Q: What is the target, and how does the starting design sit on it?

A: The target is the phosphocarrier protein HPr from a Planctomycetaceae bacterium, and the design is a 75-residue minibinder. All structures and outcomes here are computed predictions, not laboratory measurements.

Target: MTAATQELPQGPGPLTARRRVVFTRASGLHLRPADQLVRRAAAFQADIWLEGPGGRASGKSLLDLMVLAAACGTMLEIEARGPDAEEAVAALAALIGTGFEASEEGGHYAR

Starting binder: SSPELERRIKKKAKKIFDVQLKGDPLTKEEIEKVYNLTVEAAAKKFGLKESDPEIMKELRKIIREVLDEVLKEIQ

Folding the sequences together gives this model.
């Protein structure tokens, strides 16, 4: 006879990672940086969210990010849940913290 | 009710357009994309029936008025 009692849904389930980052882009989180963020987030299996004063947005939804409307100086919390959650948070924090274009130009292509 | 809803829609659209359009200059195509996404966002935020063409026509009209005003402020 097999007992089917389970207290937790999944023991080795998705990892959770969080990182706070200040949004430093003077022009704010408008269409272009939002699109870059969505494309970067799409490379990861984890679910990704950004939270700020304007609310919580999926990092994989261009619509959500536009509505978030983060301005320069806004503190954002990145949360990811999934097998690559830590990598996702690190990548998005780097993208946001370096102002998007500077990170893509100075760092990634040269390295 | 309806005038209050329209006021809330306009306020939401204005906030989005201020961030989206008053930063970096956008192309005409990008501005239209911002507009269309804003319409979708407002429909979801305020629980409007997106499958109803008359409701969406009214929403688009309201948000287009806000877009035109913000664009005039920029230029």
């Amino acid at each position: 006879m097999t007992a089917a009692t389970q207290e937790l849904p999944q023991g080795p389930g998705p990892l959770t990672a969080r990182r706070r980052v200040v949004f430093t882009r003077a022009s704010g989180l408008h269409l272009r940086p939002a699109d870059q963020l969505v494309r970067r987030a799409a490379a990861f299996q984890a679910d990704i969210w950004l939270e700020g004063p304007g609310g919580r947005a999926s990092g994989k939804s261009l619509l959500d990010l536009m509505v978030l409307a983060a301005a320069c100086g806004t503190m954002l919390e990145i949360e990811a849940r999934g097998p690559d959650a830590e990598e996702a948070v690190a990548a998005l924090a780097a993208l946001i913290g370096t102002g998007f274009e500077a990170s893509e130009e100075g760092g990634h292509y040269a390295r | 009710s309806s005038p209050e809803l329209e006021r809330r829609i306009k306020k939401k659209a204005k906030k989005i357009f201020d961030v989206q359009l008053k930063g970096d200059p956008l192309t005409k195509e990008e501005i239209e994309k911002v507009y269309n996404l804003t319409v979708e966002a407002a429909a979801k935020k305020f629980g409007l029936k997106e499958s109803d063409p008359e409701i969406m026509k009214e929403l688009r009209k309201i948000i287009r008025e806000v877009l035109d005003e913000v664009l005039k402020e920029i230029q």

The binder's first helix lies against HPr's Met66, Ala69 and the stretch from Leu29 to Leu31. The following loop meets HPr's Arg25, Ser27, His30 and Arg32, and the second helix covers HPr's Leu31, Leu63 and Met66. All mutations are in the binder, and each variant is built on and compared with the best design so far.

Q: Glu30 pairs with HPr's Arg32 and, like Val34, rests on its Leu31. Does predicted binding survive glutamate 30 to phenylalanine with valine 34 to threonine?

A: No, it weakens, and no reliable pose emerges. Losing the salt bridge or putting a hydroxyl against leucine could be responsible.

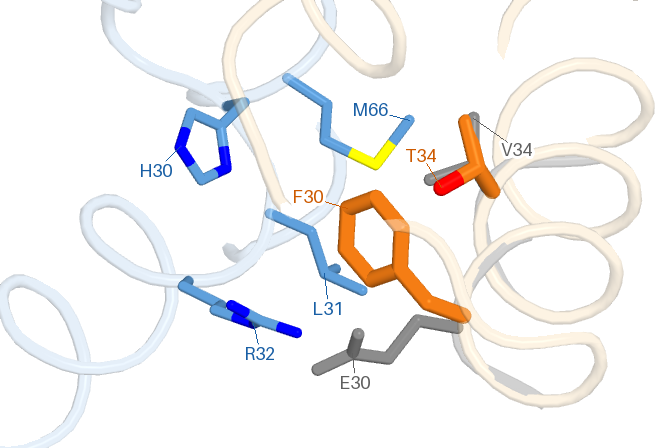
Glutamate 30 to phenylalanine and valine 34 to threonine, overlaid on the earlier pose near HPr's Leu31 and Arg32, with old side chains gray, new ones orange and target residues blue. These views use one predicted model apiece and draw its polar contacts as dashes; the text goes by what most predictions agree on, which may be fewer bonds.

Q: Gly23, in the loop, grazes HPr's Ser27. How is glycine 23 to alanine classed?

A: As about neutral for predicted affinity, so it is not kept. The methyl reaches HPr's His30, but Gln20 loses its hydrogen bond to the target's Leu29 backbone, perhaps cancelling the gain.

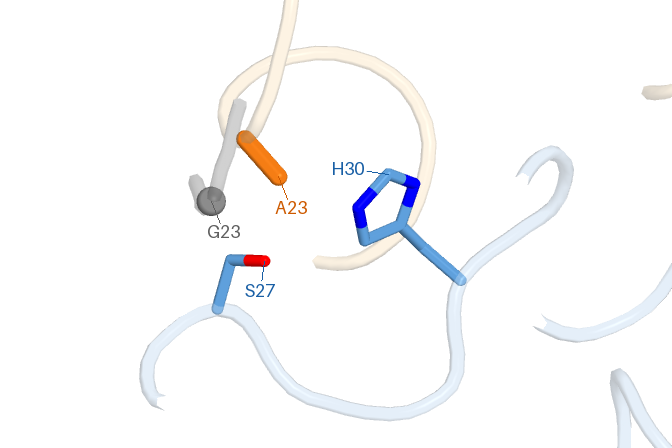
Glycine 23 to alanine, with HPr's Ser27 and His30.

Q: Ile16 sits on HPr's Met66, and Glu30 on its Leu31 and Arg32. Does isoleucine 16 to threonine with glutamate 30 to tyrosine help or hurt?

A: It hurts predicted binding, leaving the pose uncertain. An aromatic ring again displaces the acid, though the more polar threonine may also matter.

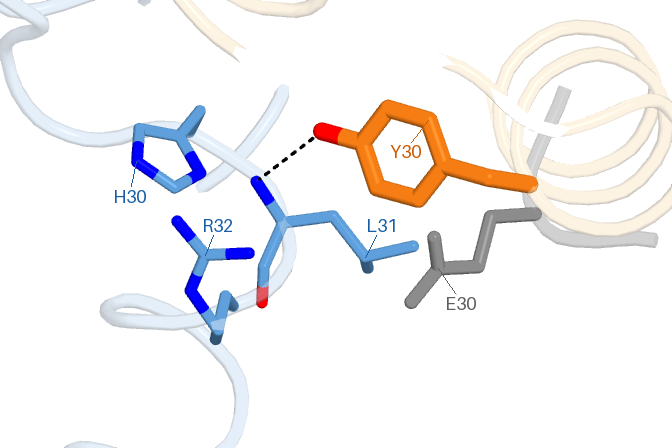
Glutamate 30 to tyrosine, near HPr's Leu31 and Arg32.

Q: Lys33 leans on HPr's Leu31, and Glu40 on its Leu63. Does lysine 33 to tyrosine with glutamate 40 to alanine improve binding?

A: No, predicted binding declines. With no dependable pose the cause is unclear, though alanine may be too short to cover that leucine.

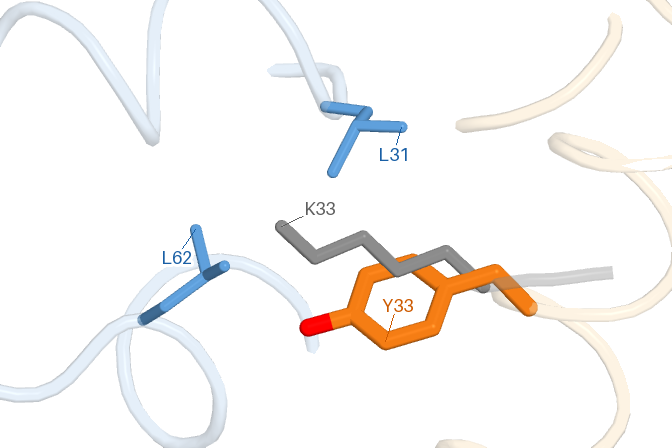
Lysine 33 to tyrosine, near HPr's Leu31 and Leu62.

Q: Gln20 hydrogen-bonds to HPr's backbone at Leu29 and Leu31 and touches its His30 and Met66, while Leu26 skims its His30 and Arg32. Does binding withstand glutamine 20 to isoleucine with leucine 26 to threonine?

A: No, it is predicted to weaken, with no convincing pose. Isoleucine's side chain cannot form those hydrogen bonds, a plausible cause.

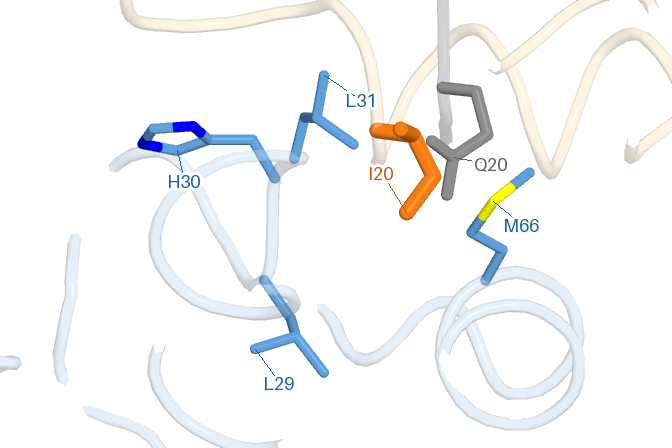
Glutamine 20 to isoleucine, near HPr's Leu29, His30, Leu31 and Met66.

Q: Lys12 just reaches HPr's Val67, and Lys49 has no lasting target contact. How is lysine 12 to tyrosine with lysine 49 to aspartate classed?

A: As affinity-enhancing in the prediction, and both are kept. Tyr12 still only grazes the valine and Asp49 makes no steady contact, so their contacts do not explain it. Gln20 does gain a hydrogen bond to HPr's Met66 backbone.

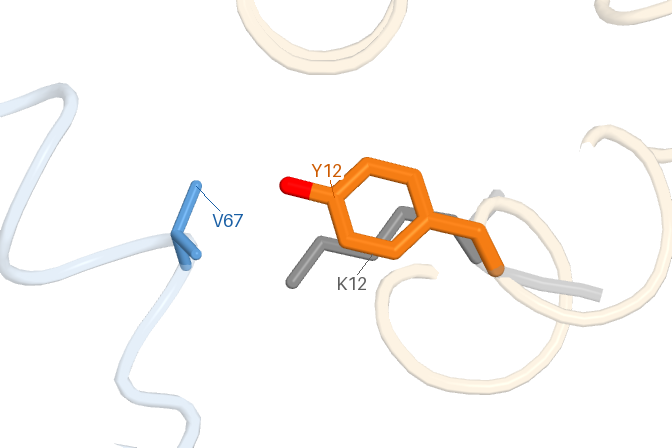
Lysine 12 to tyrosine, with HPr's Val67.

Q: Val19, in the first helix, touches HPr's Ala69. How does valine 19 to histidine rate?

A: It helps predicted binding and is carried forward. His19 keeps that contact, reaches HPr's Gly28 and Leu29, and hydrogen-bonds to the Leu29 backbone. A longer, polar side chain seems to suit this loop's exposed backbone.

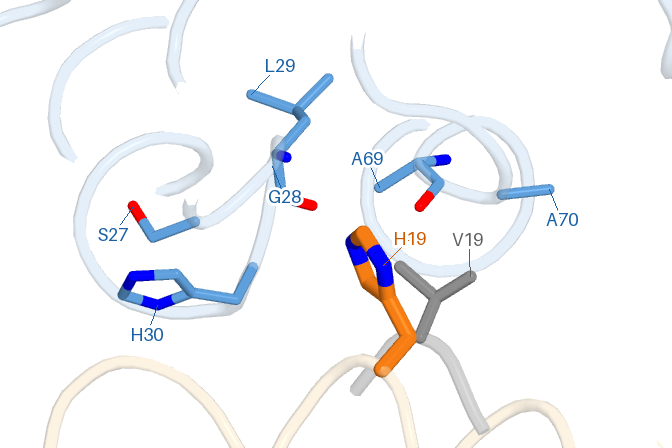
Valine 19 to histidine, with HPr's Gly28, Leu29 and Ala69.

Q: His19 holds those contacts, and Lys33 now brushes HPr's Leu62. Is binding better with histidine 19 to tyrosine and lysine 33 to asparagine?

A: No, it declines in the model. Tyr19 keeps the hydrogen bond but loses HPr's Ala69, and Asn33 only skims the target's Leu31 and Leu62. The hydrogen bond alone may not be enough.

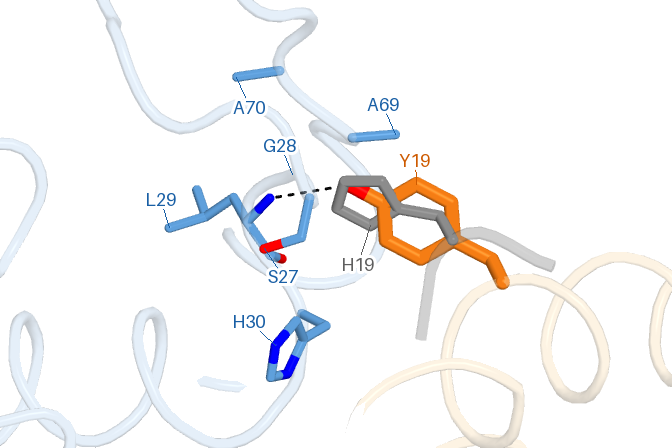
Histidine 19 to tyrosine, with HPr's Gly28, Leu29 and Ala69.

Q: Tyr12 and Lys33 lightly touch HPr's Val67 and Leu62, respectively. Does binding survive tyrosine 12 to threonine with lysine 33 to tyrosine?

A: No, predicted binding weakens sharply. Thr12 loses its contact, while Tyr33 meets HPr's Leu31, Leu62 and Tyr109 and hydrogen-bonds to its Ala110 backbone. These added contacts do not explain the drop, though both variants carrying Tyr33 fare worse.

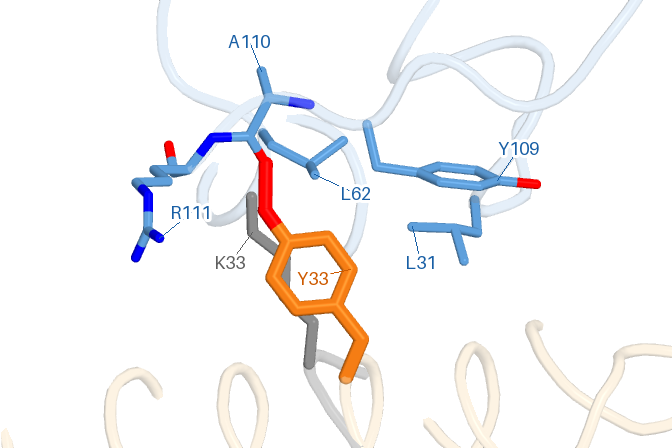
Lysine 33 to tyrosine, with HPr's Leu31, Leu62, Tyr109 and Ala110.

Q: His19 spans HPr's Gly28, Leu29 and Ala69, and Val34 rests on its Leu31. How is histidine 19 to methionine with valine 34 to leucine classed?

A: As affinity-reducing in the prediction. Met19 retains only HPr's Ala69, Leu34 shifts to its Met66, and Asp24 loses a hydrogen bond to its His30. A looser hold on the target's loop is a likely reason.

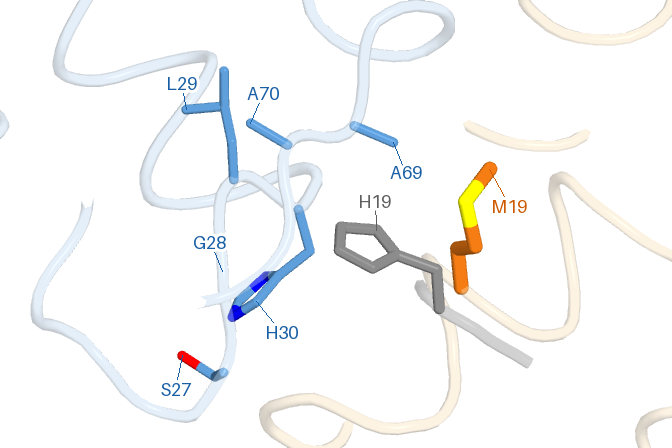
Histidine 19 to methionine, near HPr's Gly28, Leu29 and Ala69.

Q: Gln20 hydrogen-bonds to HPr's Leu31 backbone, and Leu37 nestles among its Leu62, Leu63 and Met66. How does glutamine 20 to phenylalanine with leucine 37 to glutamine rate?

A: It hurts predicted binding badly. Phe20 lies against HPr's His30, Leu31 and Met66 without the hydrogen bond, and Gln37 keeps only the methionine. Each position probably gets unsuitable chemistry: grease against polar backbone, and an amide on a greasy patch.

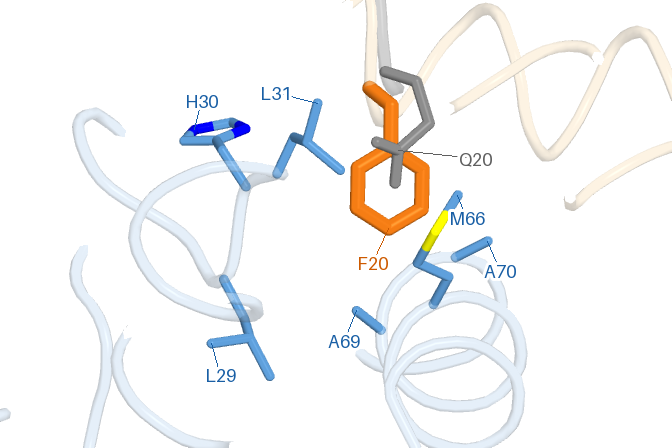
Glutamine 20 to phenylalanine, with HPr's His30, Leu31 and Met66.

Q: Gly23 now has no stable contact, and Asp24 touches and hydrogen-bonds to HPr's His30. Does glycine 23 to alanine with aspartate 24 to glutamate improve binding?

A: Yes, predicted binding improves, and both are kept. Ala23 meets HPr's Ser27 and His30, while Glu24 keeps the histidine and forms salt bridges with the target's Arg25 and Arg32. Alanine alone was neutral in an earlier background, so glutamate's longer reach may matter more.

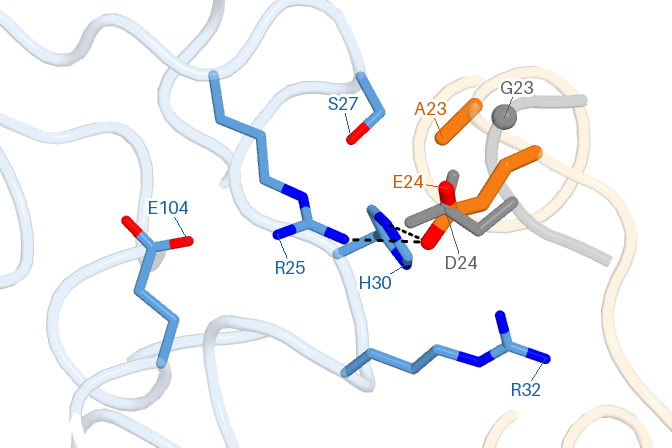
Glycine 23 to alanine and aspartate 24 to glutamate, with HPr's Arg25, Ser27, His30 and Arg32.

Q: Glu30 lies against HPr's Leu31 and Arg32, pairing with the arginine. Does binding survive glutamate 30 to aspartate intact?

A: No, it is predicted to weaken. Asp30 keeps the salt bridge and the leucine but no longer packs against the arginine, suggesting that length matters as well as charge.

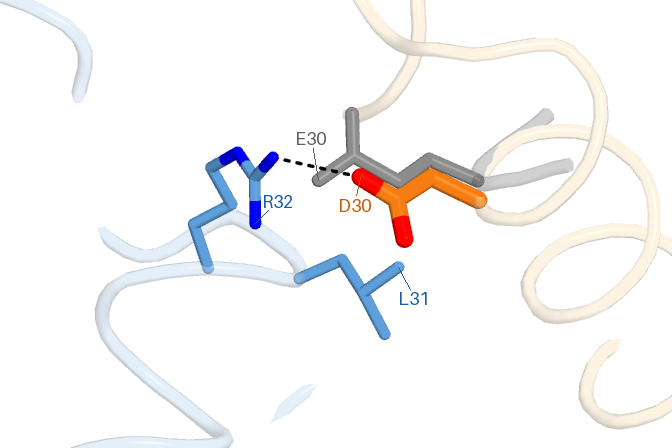
Glutamate 30 to aspartate, with HPr's Leu31 and Arg32.

Q: Leu37 fits among HPr's Leu62, Leu63 and Met66. How is leucine 37 to phenylalanine classed?

A: As strongly affinity-reducing in the model. Phe37 retains HPr's Leu63 and Met66 but loses its Leu62. The ring is hydrophobic too, so shape is probably the trouble.

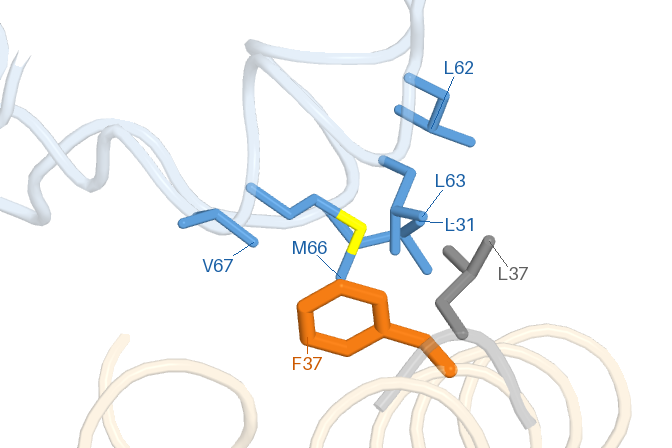
Leucine 37 to phenylalanine, with HPr's Leu62, Leu63 and Met66.

Q: Glu24 engages HPr's Arg25, His30 and Arg32, and Glu30 its Leu31 and Arg32. How does glutamate 24 to aspartate with glutamate 30 to leucine rate?

A: It hurts predicted binding greatly. Asp24 merely grazes HPr's Arg32, and Leu30 keeps only its Leu31. The salt bridges from both positions vanish, which likely explains the loss.

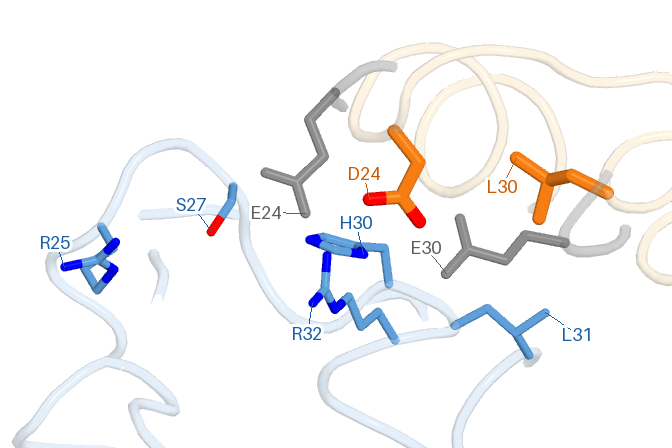
Glutamate 24 to aspartate and glutamate 30 to leucine, near HPr's Arg25, His30, Leu31 and Arg32.

Q: Ile16 rests on HPr's Met66, and Tyr35 makes no steady target contact. Is binding better with isoleucine 16 to leucine and tyrosine 35 to phenylalanine?

A: Yes, predicted binding improves, and both are kept. The contacts do not show why: Leu16 only brushes the methionine, Phe35 stays off the target, and Gln20 loses its bond to HPr's Met66 backbone. Better packing within the binder is one possibility.

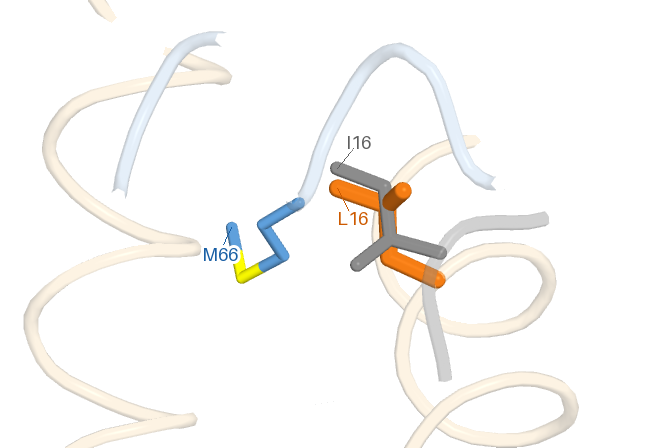
Isoleucine 16 to leucine, with HPr's Met66.

Q: Thr38, in the second helix, grazes HPr's Met66. Does binding survive threonine 38 to glutamate?

A: No, it weakens in the prediction. Glu38 has no lasting target contact, and a charge may be unwelcome beside this hydrophobic patch.

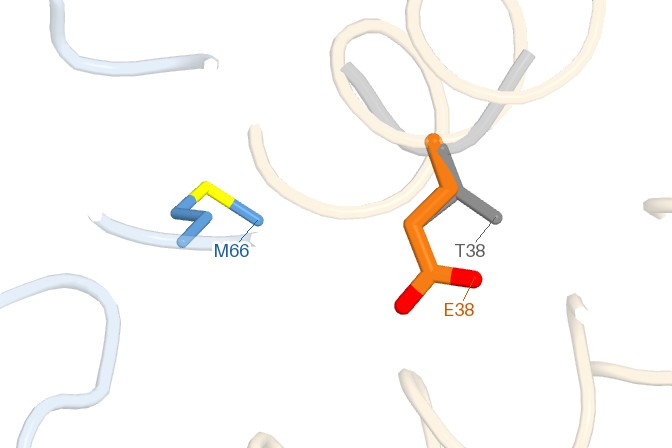
Threonine 38 to glutamate, near HPr's Met66.

Q: Gln20 still hydrogen-bonds to HPr's Leu31 backbone, and Leu26 now rests on its Arg32. How is glutamine 20 to methionine with leucine 26 to glutamine classed?

A: As sharply reducing predicted affinity. Met20 touches HPr's His30, Leu31 and Met66 but lacks the hydrogen bond, and Gln26 only skims the target's His30 and Arg32. Every replacement of Gln20 points the same way, though none comes alone.

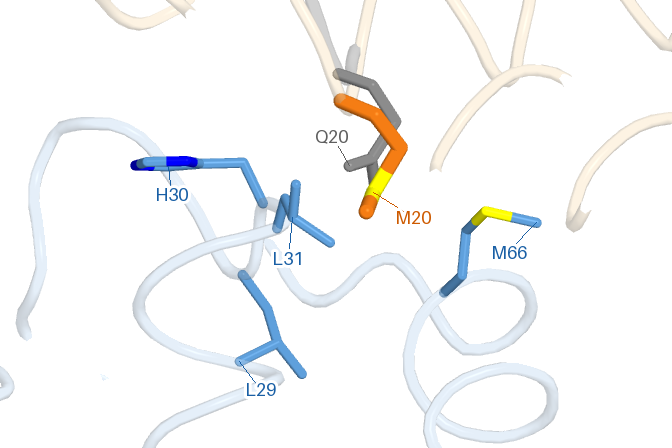
Glutamine 20 to methionine, with HPr's His30, Leu31 and Met66.

Q: Which design is best overall?

A: The one carrying Tyr12, Leu16, His19, Ala23, Glu24, Phe35 and Asp49. It is predicted to bind far better than the start, with a confidently modelled interface.

Final binder: SSPELERRIKKYAKKLFDHQLKAEPLTKEEIEKVFNLTVEAAAKKFGLDESDPEIMKELRKIIREVLDEVLKEIQ

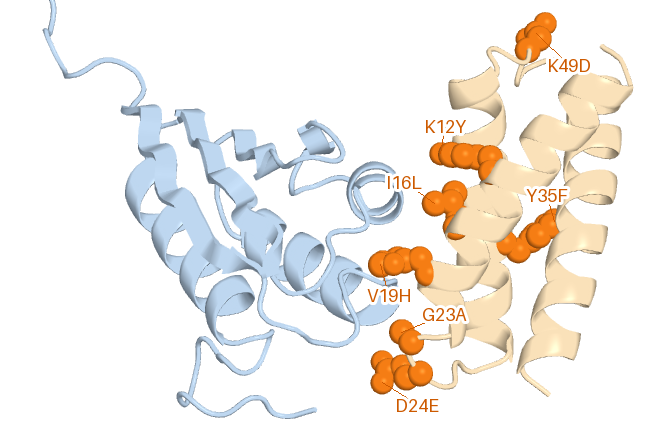
The final complex, with HPr pale blue, the binder pale orange and the changed side chains as orange spheres.

Q: What does this target want from a binder?

A: The predictions favor histidine at binder position 19 and glutamine at 20, hydrogen-bonding to HPr's backbone at Leu29 and Leu31. They favor glutamates at 24 and 30, long enough to engage the target's Arg25 and Arg32, with alanine at 23 against its Ser27 and His30. Aliphatic side chains suit HPr's hydrophobic surface: valine at 34 on its Leu31, and leucine at 37 among its Leu62, Leu63 and Met66.

They disfavor shortening or removing those acids, a ring at 37 and an acid at 38. On less direct evidence, from paired mutations, they also argue against nonpolar replacements at 19 or 20, tyrosine at 19 or 33, and polar side chains at 26 or 37.